Designing a minibinder against the TRAM domain of RimO

The target is the TRAM domain of Thermus thermophilus RimO, the ribosomal protein uS12 methylthiotransferase: QRFVGKTLEVLVDELPEPGLAVGRTYRDSPGIDGVVYVETDGTVRVGERIPVRILRADTYDLHGVQA

The starting design is a 94-residue minibinder: QNLYEKFGGMTFVEIVRKALKSEEGAKELLRELVKESSYYSKKSAIAIAKLFVYEAPEKFSKEEIEKLLNIIKEAKKSNKSPKEIFEDLLKELN

Computed backbone of the complex, before any changes:
Amino acid sequence: QRFVGKTLEVLVDELPEPGLAVGRTYRDSPGIDGVVYVETDGTVRVGERIPVRILRADTYDLHGVQA
Amino acid sequence: QNLYEKFGGMTFVEIVRKALKSEEGAKELLRELVKESSYYSKKSAIAIAKLFVYEAPEKFSKEEIEKLLNIIKEAKKSNKSPKEIFEDLLKELN
Repeated sequence: QRFVGKTLEVLVDELPEPGLAVGRTYRDSPGIDGVVYVETDGTVRVGERIPVRILRADTYDLHGVQA
Repeated sequence: QNLYEKFGGMTFVEIVRKALKSEEGAKELLRELVKESSYYSKKSAIAIAKLFVYEAPEKFSKEEIEKLLNIIKEAKKSNKSPKEIFEDLLKELN
């Protein structure tokens, strides 16, 4: 997948649990609609922009870890 | 809330990894998620379910993992609630 191994900036939309964030890529590219699921250290807040190293991708979404 | 307060100092990802060392641990975590399902949005429940599958132990069969992934895929396209999503995952492991 094109994004795996890359670090993308993710805008955090919600924090379902400590250490897990859900967000979207902060991009100028229209048509990117996927959600990014992010493993975090538990200190992240909604509305924060964080760097995320992408580990996996599925058809619609990305999965990564806070870099 | 009680689950995560009980494990103070551990992130949810760490709790999931610990639970998924066995099929029984996985079932136990899903039962807790069903109990607490009103706490989660659908988006949150999908995120938790995907984490669950991606951290699945090697001991789950390829068929079982595929079925779990199908449950999540269908839940994203449906009007299923967080409770129903976790229940469907738990049922598949039983």

The site spans target strand residues D13, E14, L20, V22, V35, Y37, E39, R56, D61 and H63, and loop residues P16, E17, P18, G19, D33, T40, D58 and Y60. It mixes acidic side chains with nonpolar and aromatic ones.

All structures and binding effects here are computed, so experiments might tell a different story. Each step swaps binder residues in the working design, the best so far, which initially has no reliable placement on the target.

Step 1. What happens with S44E and E55L together, both in helix 4? Prediction: The pair ranks lower and is dropped. One swap adds a negative charge and the other removes one, but neither design docks convincingly, so contacts cannot explain the result.

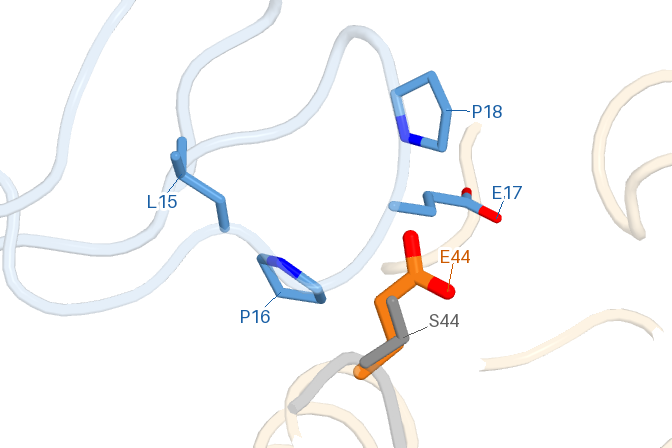
S44E near target L15, P16, E17 and P18, with the old binder laid onto the new pose (old side chain gray, new orange, target residues blue). Here and below, any dashes link polar atoms that lie close in one sampled model; the text goes by what most predictions agree on, which may be fewer bonds.

Step 2. How does R17Q in helix 2 fare? Prediction: It is neutral. The binder's placement stays uncertain with or without this positive charge, and the arginine is retained.

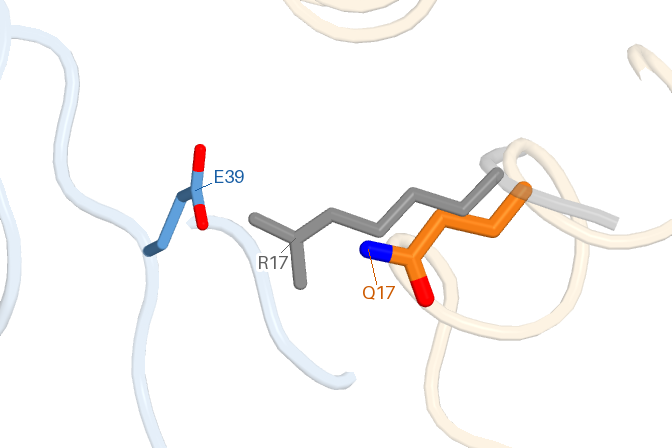
R17Q, shown with target E39.

Step 3. What does P57E do in helix 4? Prediction: The modelled interaction gets stronger. A credible pose appears, with the new glutamate forming a salt bridge to target R56, the site's one arginine. That pairing probably helps settle the binder, though removing proline could also change the helix. The swap joins the working design.

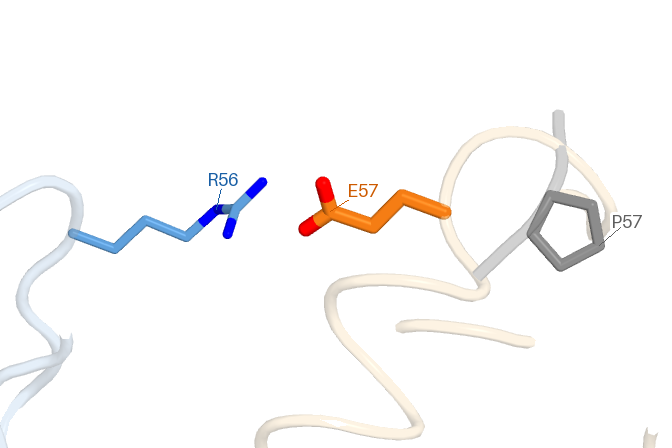
P57E and target R56, with the old binder superimposed on the new pose.

Step 4. And E55R, in the same helix? Prediction: The ranking is essentially unchanged. Binder E55 sits close to the like charge of target E39, and arginine turns that into a salt bridge. Elsewhere, contacts come and go, with binder K43 trading target V22 and V35 for E14. The better charge match brings no net gain, so E55 stays.

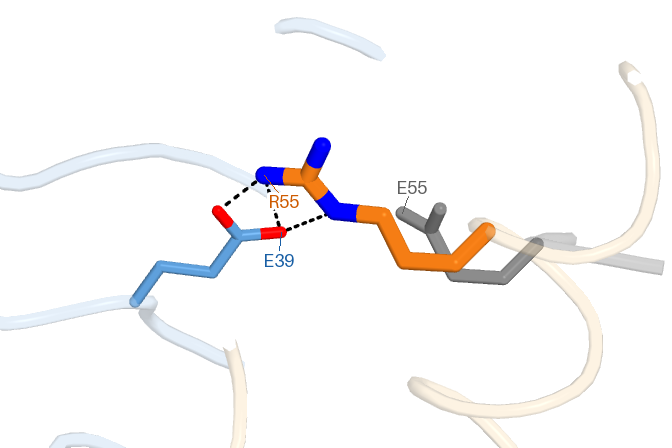
E55R beside target E39.

Step 5. What comes of Y39K in helix 3? Prediction: It improves binding in the model and is kept. The tyrosine has no lasting target contact, whereas lysine forms a salt bridge with target E17. Binder Y4 also gains a hydrogen bond to that glutamate. A flexible, positive side chain seems well suited to this acidic loop position.

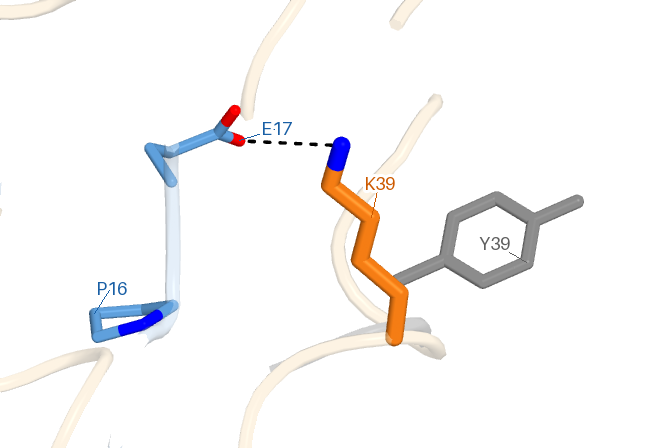
Y39K with target P16 and E17.

Step 6. What about E36R in helix 3 with L69K in helix 5? Prediction: The combination is beneficial, and both swaps carry forward. Neither original residue holds a steady target contact. Binder R36 now makes a second salt bridge to target E17, while K69 finds no partner. The bridge is the likelier explanation, but this step cannot separate the two swaps.

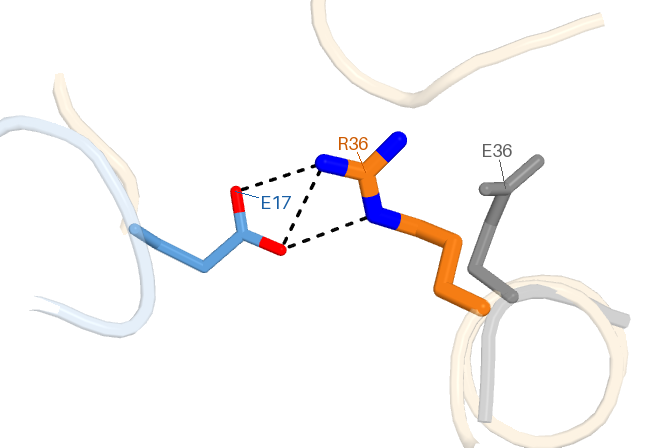
E36R next to target E17.

Step 7. Does K18E in helix 2 matter? Prediction: It makes no real difference and is left out. Neither side chain engages the target consistently, which probably explains why reversing the charge is tolerated.

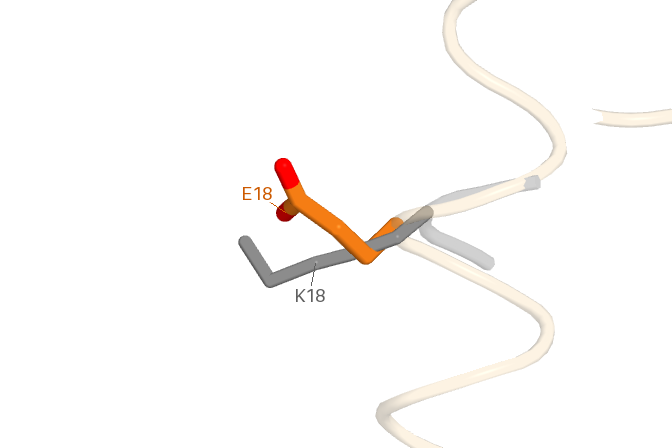
K18E, with no target residue near enough to draw.

Step 8. What is the effect of F12Y in helix 2? Prediction: The design ranks higher and becomes the working design. Both rings rest against target E17, and both residues make a backbone-to-backbone hydrogen bond with target P18. Tyrosine gives up a contact with target L20. Elsewhere, binder L51 gains target H63, while binder Y4 leaves target P18 and binder R17 loses its bridge to target E39. The added hydroxyl makes no identified bond, so the gain has no obvious cause.

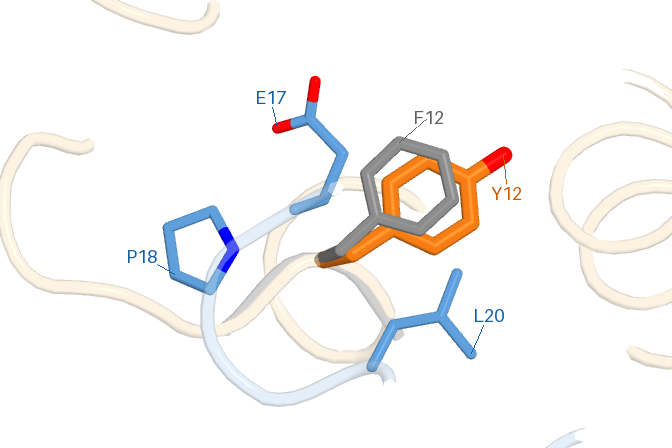
F12Y among target E17, P18 and L20.

Step 9. How does Y54W play out in helix 4? Prediction: The modelled interaction weakens, so tyrosine stays. Both residues lie against target R56 and H63. The bulkier tryptophan may fit less comfortably, but the contacts themselves show no difference.

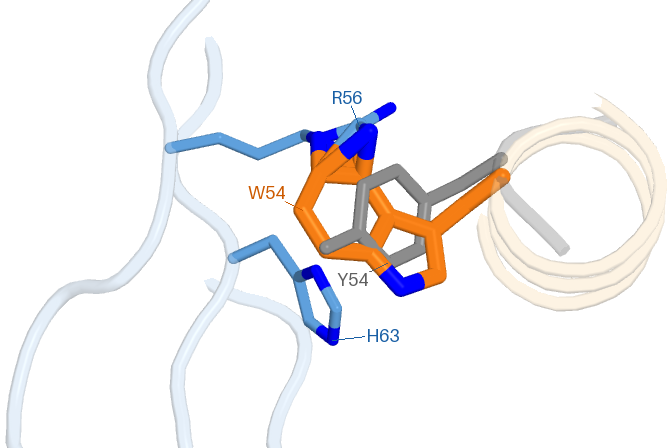
Y54W against target R56 and H63.

Step 10. What follows from L51Y, a turn earlier? Prediction: It is strongly deleterious and is discarded. Leucine nestles against target Y37 and H63. Tyrosine leaves both, instead touching and hydrogen bonding to target E39. Among other shifts, binder Y40 loses target P16 and binder K43 loses target V35. The new hydrogen bond appears a poor trade for well-fitted nonpolar packing.

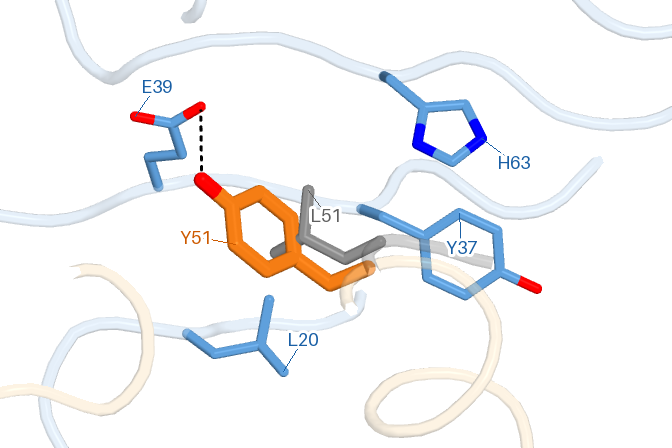
L51Y with target L20, Y37, E39 and H63.

Step 11. What does the model make of A47K, also in helix 4? Prediction: Binding is expected to be badly impaired, and alanine stays. Alanine sits against target Y37. Lysine keeps that contact, adds target V22 and forms a salt bridge with target E14. Other contacts appear too, but three established ones vanish: binder K39 with target E17, binder Y40 with target P16, and binder S41 with target E14. A long side chain in this close-fitting spot probably pushes its neighbours out of position.

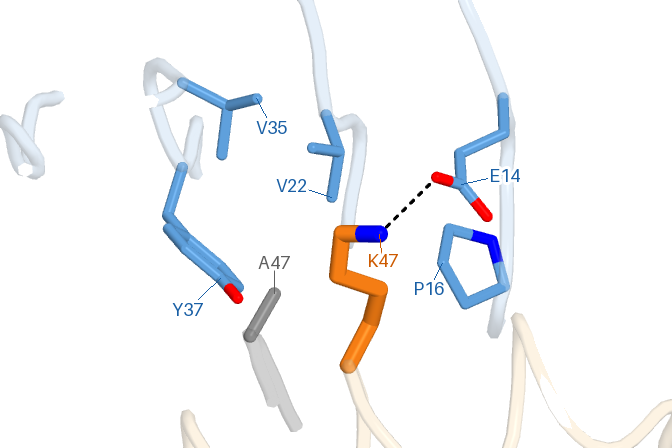
A47K amid target E14, P16, V22, V35 and Y37.

Step 12. Where does R36P in helix 3 land? Prediction: It ranks lower and is not kept. Proline cannot make the arginine's salt bridge to target E17, and binder Y12 also loses touch with that residue. This supports a role for the bridge, although proline may disturb the helix as well.

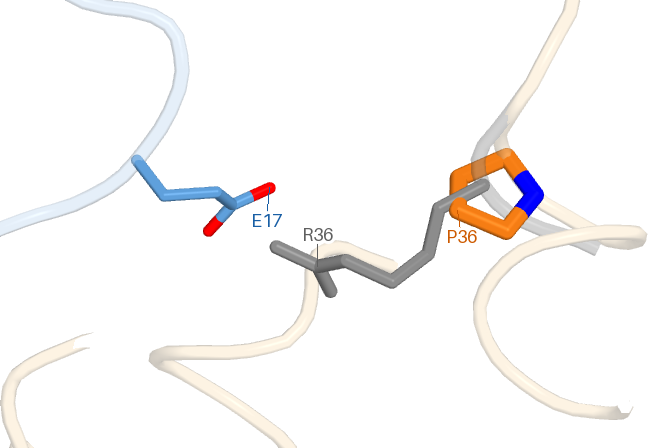
R36P near target E17.

Step 13. What happens with Y12N in helix 2? Prediction: The modelled interaction becomes far weaker, so tyrosine remains. Its packing on target E17 and backbone bond to target P18 give way to a binder with no dependable pose. Asparagine could in principle make the same backbone bond. Since phenylalanine and tyrosine both support docking, the ring probably helps hold that geometry.

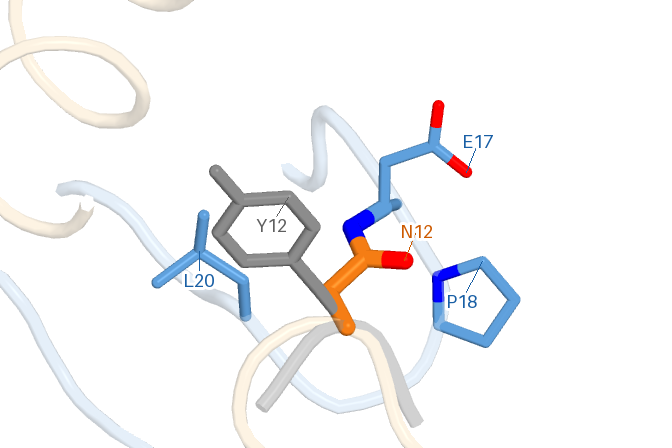
Y12N with target E17, P18 and L20.

Step 14. How do I48V and Y54M fare together in helix 4? Prediction: The pair is neutral and is not adopted. Isoleucine only grazes target P16, E17 and L20, while valine settles against P16. Methionine keeps the tyrosine's contacts with target R56 and H63, and binder L51 picks up target L20. Position 54 may not need a ring, though the two swaps could offset each other.

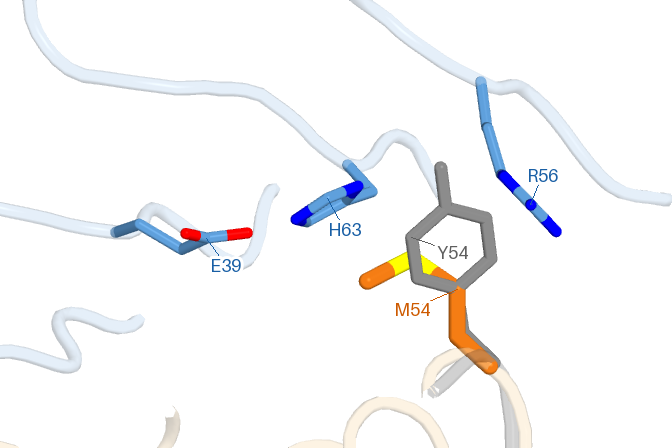
Y54M with target E39, R56 and H63.

Step 15. What about S41A, in the loop before helix 4, plus K50F within that helix? Prediction: Together they are deleterious, and both are dropped. Alanine loses the serine's hydrogen bond to target E14 and merely brushes it. Phenylalanine still lies on target Y37 but cannot replace the lysine's salt bridges to target D58 and D61. Either loss of polar pairing could account for the decline.

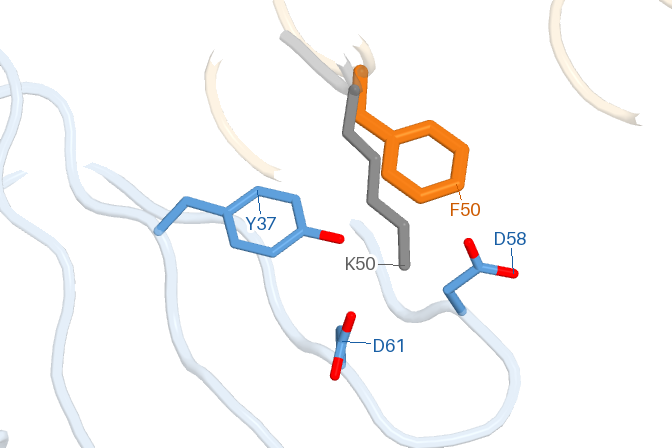
K50F with target Y37, D58 and D61.

Step 16. Does K76L in helix 5 change things? Prediction: The design ranks about level, and lysine stays. Leucine gives up a salt bridge with target D61 and only skims target Y60. Binder K50 gains packing against that same aspartate, which may be why the bridge seems dispensable.

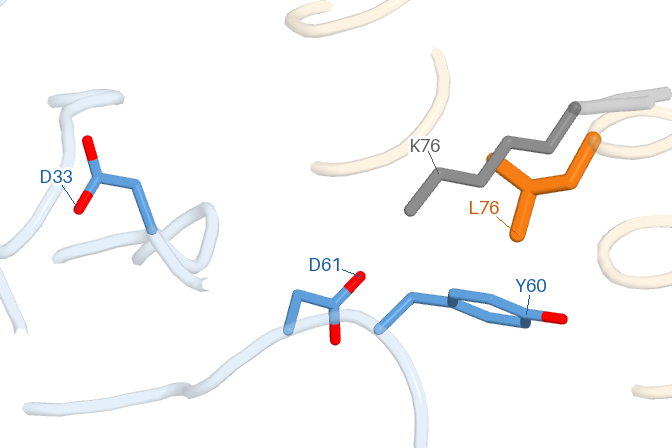
K76L near target D33, Y60 and D61.

The best design overall is the one from step 8, carrying F12Y, E36R, Y39K, P57E and L69K. It ranks far above the start and has a confidently predicted interface: QNLYEKFGGMTYVEIVRKALKSEEGAKELLRELVKRSSKYSKKSAIAIAKLFVYEAEEKFSKEEIEKLKNIIKEAKKSNKSPKEIFEDLLKELN

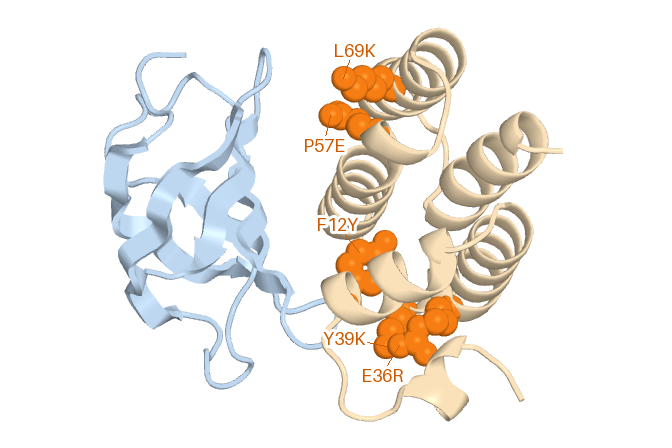
The final complex, with the target pale blue, the binder pale orange and side chains that differ from the start as orange spheres.

What does this target want? At its P16–G19 loop, the predictions favor an aromatic residue at binder position 12, preferably tyrosine, and positive side chains at binder 36 and 39 to meet target E17.

Along helix 4, they favor a small residue at binder 47 and leucine at 51, both against target Y37, and glutamate at binder 57 opposite target R56. Binder 54 covers target R56 and H63 with tyrosine, or possibly methionine. Binder S41 and K50, which pair with the target's acidic residues, look worth keeping, although they are only tested together. Binder positions 18, 55 and 76 appear more forgiving.

The predictions argue against extra bulk at binder 47, 51 and 54, losing the ring at 12, and proline at 36. A new salt bridge or hydrogen bond is no guarantee of better modelled binding, especially when it displaces contacts already in place.